The target is NGG1p interacting factor NIF3 from Bacteriovoracales, possibly a single domain of it: MVKLVFYIPKNEEKPVLDAIFAAGAGQIGNYINCCFKTEGFGQFMAKVGANPKIGKINELETVVEYRIETICPKSKLDDVLVALRKTHPYEEPAIDVFELYNKI

The starting binder is a 125-residue nanobody: QVQLVESGGGLVQTGGSLRLSCAASGRTFSTYAMGWFRQAPGKEREFVSSIKLRTGSTFYANSVKGRFTISRDNAKNTVYLQMNSLKAEDTAVYYCAALTNPYGSLLSLNFYDYWGQGTQVTVSS

The two are predicted to dock like this:
Amino acid sequence: MVKLVFYIPKNEEKPVLDAIFAAGAGQIGNYINCCFKTEGFGQFMAKVGANPKIGKINELETVVEYRIETICPKSKLDDVLVALRKTHPYEEPAIDVFELYNKI
Amino acid sequence: QVQLVESGGGLVQTGGSLRLSCAASGRTFSTYAMGWFRQAPGKEREFVSSIKLRTGSTFYANSVKGRFTISRDNAKNTVYLQMNSLKAEDTAVYYCAALTNPYGSLLSLNFYDYWGQGTQVTVSS
Repeated sequence: MVKLVFYIPKNEEKPVLDAIFAAGAGQIGNYINCCFKTEGFGQFMAKVGANPKIGKINELETVVEYRIETICPKSKLDDVLVALRKTHPYEEPAIDVFELYNKI
Repeated sequence: QVQLVESGGGLVQTGGSLRLSCAASGRTFSTYAMGWFRQAPGKEREFVSSIKLRTGSTFYANSVKGRFTISRDNAKNTVYLQMNSLKAEDTAVYYCAALTNPYGSLLSLNFYDYWGQGTQVTVSS
């Protein structure tokens, strides 16, 4: 089992959740569509590009986001990541995968 | 540095079809997505459709899903919007836009850095 964590603008998450749950994430026993959402603020600043300076260089951007976490079998992870990237509205979404310690 | 020129707008009857084109020049490696937005008289500009240029992944507003299709021709630096089953509510100026921020939502007009001048689409009965 892995813990899958990703970030997404508030109110844009439903299609992504639907896709990753269909791919095999979020099942705990007989329960499906399991996740936890934390509201927070994503931030970033664009650095000076090559040329010319455009737009929002050196300006801090802040976006209201959900940090979403769910569990996923290792055997489904590749399919889940494909579904997540395909449906996510960012080009480079932040995605973290953690192996869960499991002493059975 | 990215310049966008729309074409293909016009007058069409309800139920008809139009194909919009957006030719991009000066496109760089850092252009990640292109999209279509529209603005009807007295309304705010709204998202219609967008496409990730590297992968071809497509996104649609609920109001156009199933009727509109976005596509790309990377060799021609051109994005198309095929609009089928047109309704009076589709009447608007349609704008092409380009996104260069890899952390910006393709669904939000606020993240699009470059805009075309727009092309009028009018749907009449």

The site centres on the target's stretch from K86 to E92, which runs out of a helix into a loop and ends in two glutamates. Around it lie the target's helical E12, strand residues F44, E61 and V63, and loop residues N51 and K53. Numbering is sequential along each chain and follows no antibody scheme. Every structure and outcome here is computed, with nothing measured in a lab.

Does the nanobody hold the target as well after L106Y, in CDR3? No, it is predicted to hold far less well. L106 rests against the target's P89 and shares a backbone hydrogen bond with it. With tyrosine there is no reliable bound arrangement, perhaps because the ring is too big to let the backbones meet.

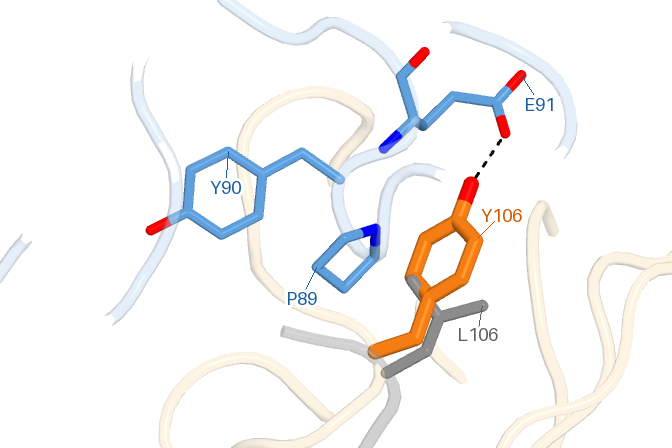
L106Y beside the target's P89, Y90 and E91, with the old side chain gray, the new one orange and target residues blue. The close-ups each come from a single predicted structure, whose polar contacts are dashed; the discussion ignores those that don't recur across predictions.

Is the binder worse after S105Q and L107F in CDR3? Yes, its predicted binding is far worse. S105 hydrogen-bonds to the target's E12 and touches Y90, while L107 lies against E12 and P89. The variant cannot be placed with confidence. Both replacements are larger, so crowding is plausible, but either could be responsible.

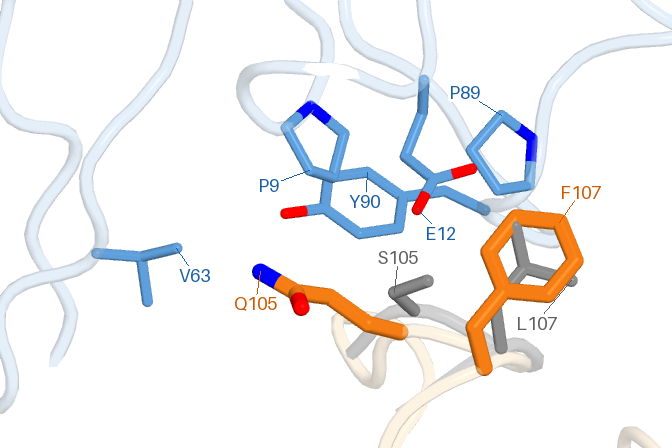
S105Q and L107F near the target's E12, P89 and Y90.

Which way does binding change with F111W, further along CDR3? Upward: predicted binding improves. F111 only grazes the target's V63, whereas tryptophan reaches F44, E61 and V63, and the binder's D113 gains a salt bridge to the target's K53. The larger ring system seems to cover a strand surface that phenylalanine cannot span. This variant becomes the parent sequence, on which the next round builds.

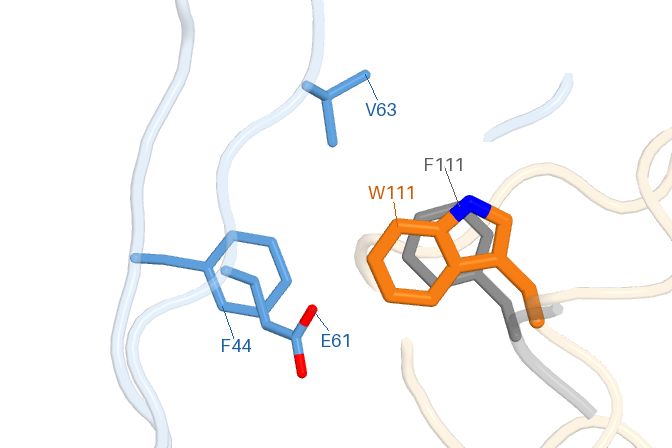
F111W with the target's F44, E61 and V63.

Where, if anywhere, do G104T and L106V move binding? Upward, in the prediction. G104 hardly meets the target, while threonine offers a side chain to its F44. V106 keeps the backbone bond to the target's P89 and packs against it, which leucine had ceased to do in the parent sequence. The binder's Y103 trades its F44 contact for a hydrogen bond to E92, and its R54 and D113 lose their salt bridges. Closer packing may outweigh those losses, though neither substitution can be credited alone. Both are carried forward.

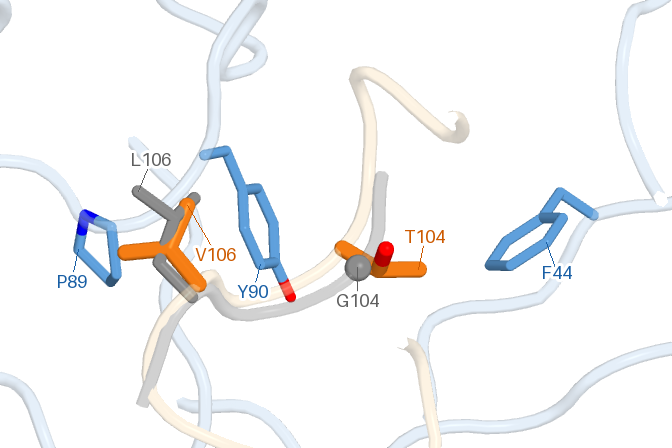
G104T and L106V among the target's F44, P89 and Y90.

Is the grip as good with S57D and F59I in CDR2? No, the modelled grip is much weaker. Position 57 exchanges a hydrogen bond to the backbone of the target's K86 for packing and a salt bridge with that lysine. F59 lies across the target's T87, H88 and P89, which isoleucine scarcely reaches. The new charge pair may be too little to repay the lost ring.

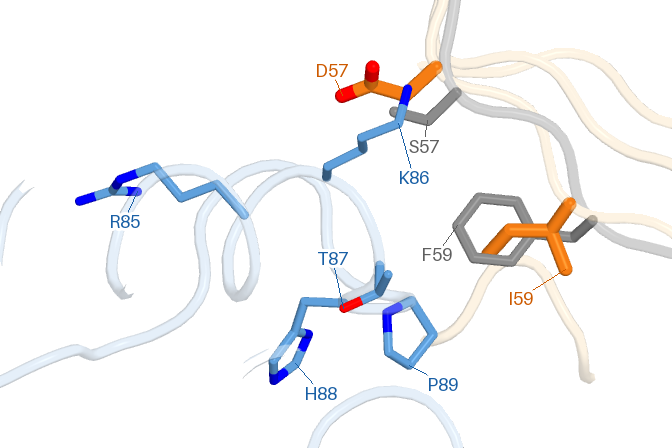
S57D and F59I along the target's R85 to P89.

Does L107V make a worse binder than the parent sequence? Yes, it is predicted to bind worse. Valine still touches the target's E12 but loses leucine's contact with P89. Both side chains are hydrophobic, so the difference probably comes down to reach.

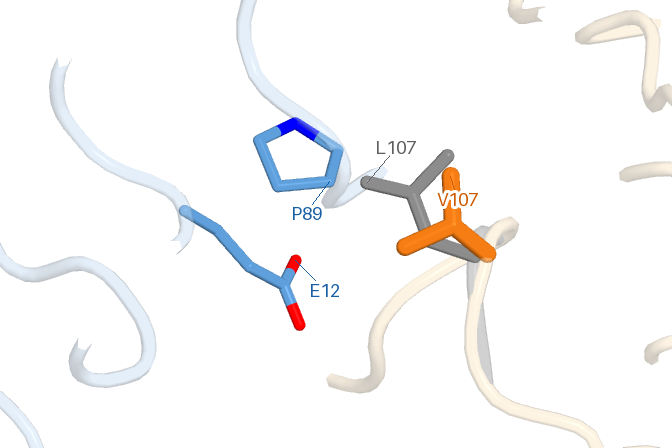
L107V next to the target's E12 and P89.

What direction does binding take with L107D and Y114T in CDR3? Steeply downward, by the calculation, which finds no dependable complex. Aspartate would put a negative charge beside the target's E12, where leucine had packed, and threonine removes a ring that leaned on the target's K53. Either could hurt.

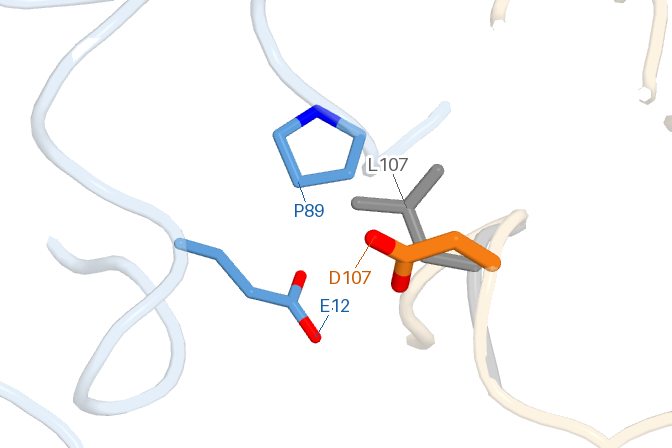
L107D, overlaid on the parent's pose, near the target's E12 and P89.

Would S105I and V106S shift binding up or down? Far down, as modelled, with no settled fit. Isoleucine lacks the hydroxyl that S105 offers the target's E12, and serine gives the target's P89 less nonpolar surface than valine does. The pair may put polar and greasy groups in each other's places.

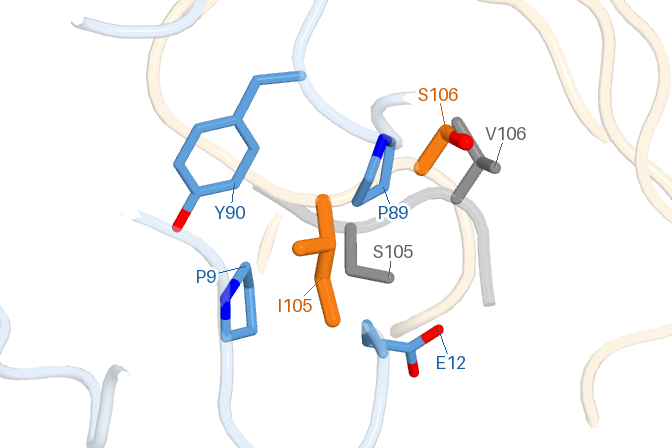
S105I and V106S with the target's P9, E12, P89 and Y90.

Does the binder hold on as well with Y32R in CDR1 and K52F in CDR2? Yes, and it is predicted to hold better. Arginine keeps tyrosine's packing on the target's E91 and adds salt bridges to E91 and E92. K52 had hydrogen-bonded to the target's backbone at R85, H88 and Y90; phenylalanine instead lies against P89, Y90 and E91. The binder's R54 regains its bridge to E91, while its S57 and Y103 lose their hydrogen bonds. Charge pairing and aromatic packing could each contribute, and both substitutions join the parent sequence.

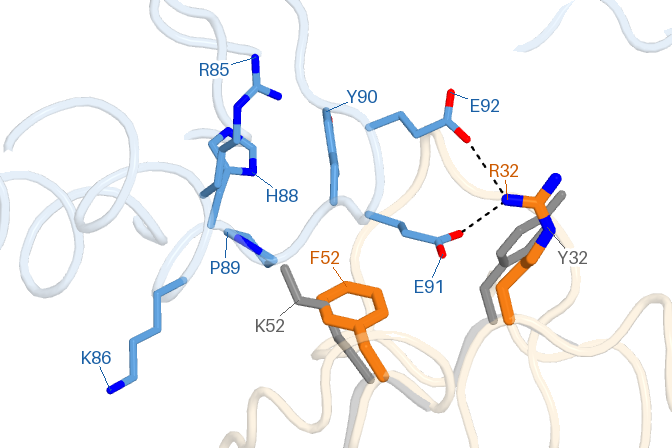
Y32R and K52F by the target's H88, P89, Y90, E91 and E92.

Is binding poorer after P102N and V106L? Yes, it is expected to be far poorer, and the binder's placement becomes uncertain. P102 nestles against the target's E91 and E92, bonding backbone to backbone, as V106 does with P89. Leucine worked at 106 in earlier designs, so suspicion falls on losing proline, whose rigid ring may hold CDR3 in shape.

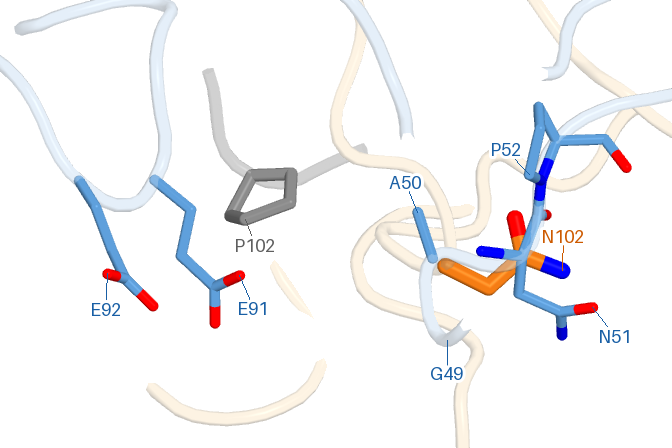
P102N, superimposed on the parent's pose, near the target's N51, P52, E91 and E92.

How does binding respond to N101S and W111L? It deteriorates sharply in the prediction, leaving no convincing complex. N101 only brushes the target's F44, whereas W111 covers F44, E61 and V63. Shrinking the tryptophan is the likelier cause, though this round does not separate the two.

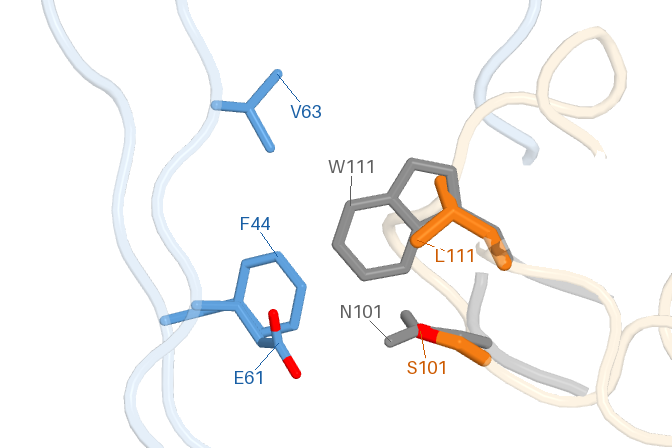
N101S and W111L, set on the parent's pose, with the target's F44, E61 and V63.

In which direction, if any, do Y103F and L107G push binding? Strongly downward, as computed, with no trustworthy arrangement. Y103, which touches the target's E92, loses only its hydroxyl. Glycine at 107 removes the whole side chain that met the target's E12 and P89, and may also loosen the loop.

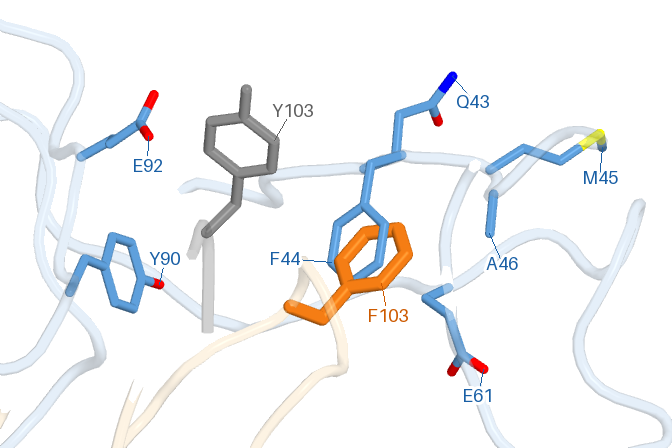
Y103F, laid over the parent's pose, near the target's F44, Y90 and E92.

Does the W111G variant keep its hold? No, its predicted hold is far weaker. Glycine makes no lasting contact where tryptophan covered the target's F44, E61 and V63. The binder's T104 also leaves F44, and its S30 and T100 let go of the target's N51, suggesting that tryptophan steadies the interface well beyond its own patch.

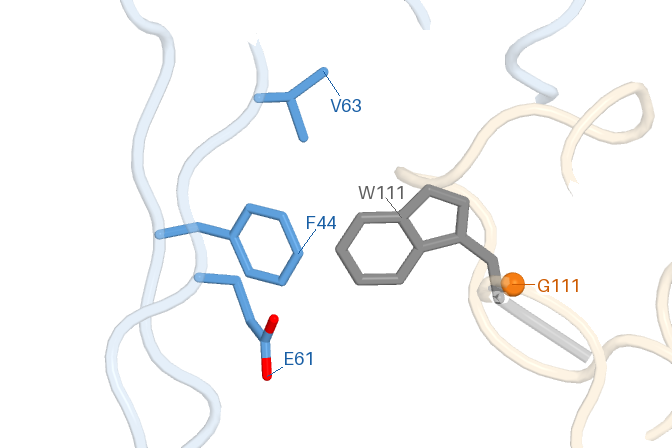
W111G opposite the target's F44, E61 and V63.

Do S105I and W111Q leave the binder worse off? Yes, far worse in the model, which yields no clear binding position. Isoleucine cannot make serine's hydrogen bond to the target's E12, and glutamine has no broad ring for the F44 patch. Both losses may count.

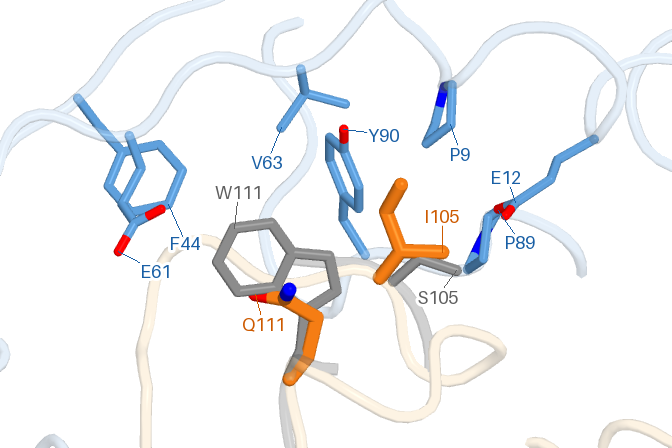
S105I and W111Q, overlaid on the parent's pose, with the target's E12, F44, V63 and Y90.

Which way does binding go with T104Y? Predicted binding falls a long way. Threonine fits against the target's F44, but the tyrosine variant finds no reliable fit. Since glycine and threonine are both accommodated, the space probably suits only small residues.

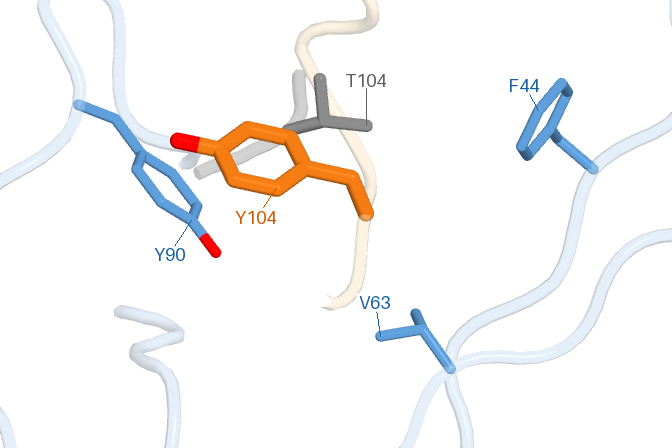
T104Y near the target's F44, V63 and Y90.

Where would Y103I and L107M move binding? Nowhere much: it is predicted to stay about level. Methionine keeps leucine's contacts with the target's E12 and P89, and position 103 switches from the target's E92 to F44. The binder's P102 and S105 lose their packing on E91 and Y90, respectively. With no clear gain, the parent sequence stays.

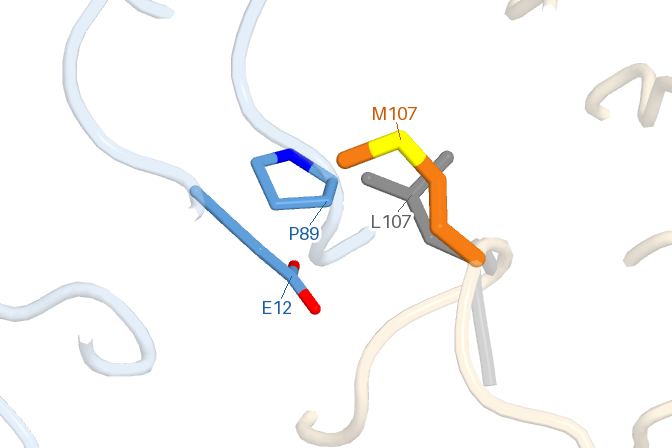
L107M beside the target's E12 and P89.

Is the target held as firmly after F59N and D113Y? No, far less firmly by prediction, and the bound geometry is unresolved. Asparagine gives up the ring that covered the target's T87, H88 and P89, while tyrosine replaces a small acid beside the target's positive K53. Their shares of the damage cannot be told apart.

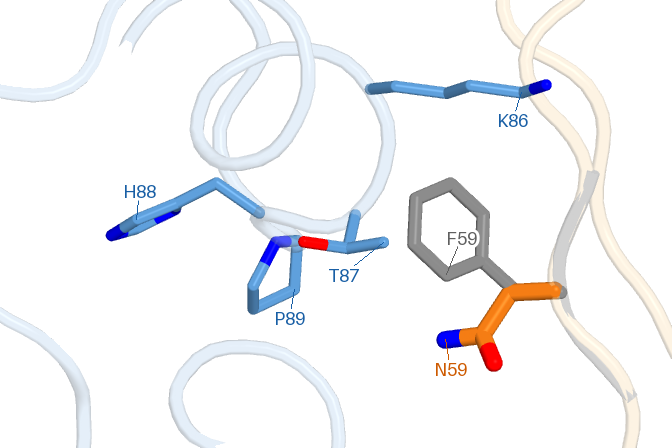
F59N, placed on the parent's pose, along the target's K86 to P89.

Is the F59Y variant a worse binder than the parent sequence? Yes, its computed binding is far worse. Tyrosine retains the packing on the target's T87, H88 and P89 and even adds a hydrogen bond to the H88 backbone, while the binder's S30 loses touch with N51. These contacts do not explain so large a drop.

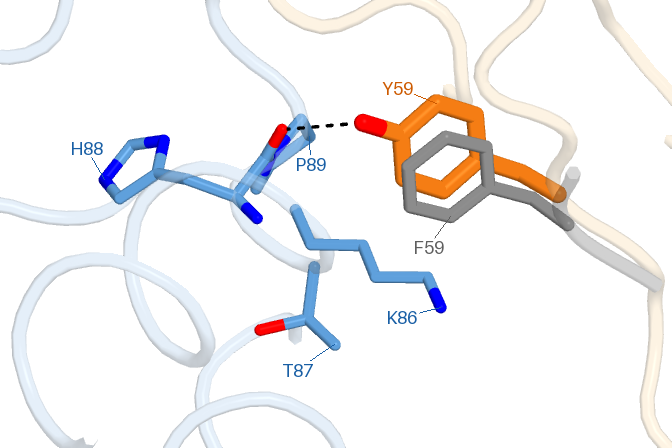
F59Y with the target's K86, T87, H88 and P89.

The best design carries Y32R, K52F, G104T, L106V and F111W, and is predicted to bind far better than the start, with a confidently modelled interface: QVQLVESGGGLVQTGGSLRLSCAASGRTFSTRAMGWFRQAPGKEREFVSSIFLRTGSTFYANSVKGRFTISRDNAKNTVYLQMNSLKAEDTAVYYCAALTNPYTSVLSLNWYDYWGQGTQVTVSS

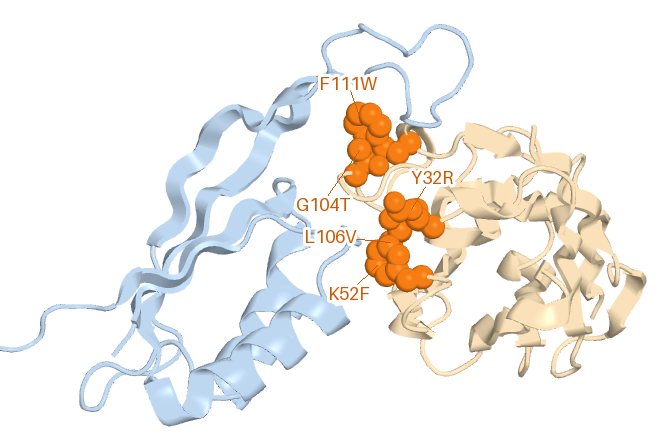
The whole complex, with the target pale blue, the binder pale orange and side chains that differ from the start as orange spheres.

The predictions favor a binder that covers the target's P89 loop and the nearby strands together. On the binder, that means tryptophan at 111 for the target's F44, E61 and V63, the one gain traced to a single substitution. It also means phenylalanines at 52 and 59 around the target's P89, and arginines at 32 and 54 facing its acidic E91 and E92 patch.

In CDR3, they favor proline at 102 and a compact hydrophobe at 106, where the backbones pair, along with a small residue such as threonine at 104. Serine at 105 supplies a hydrogen bond to the target's E12, and leucine or perhaps methionine at 107 spans E12 and P89. They disfavor bulky rings at 104 and 106, short side chains at 107, anything smaller at 111, and even an added hydroxyl at 59.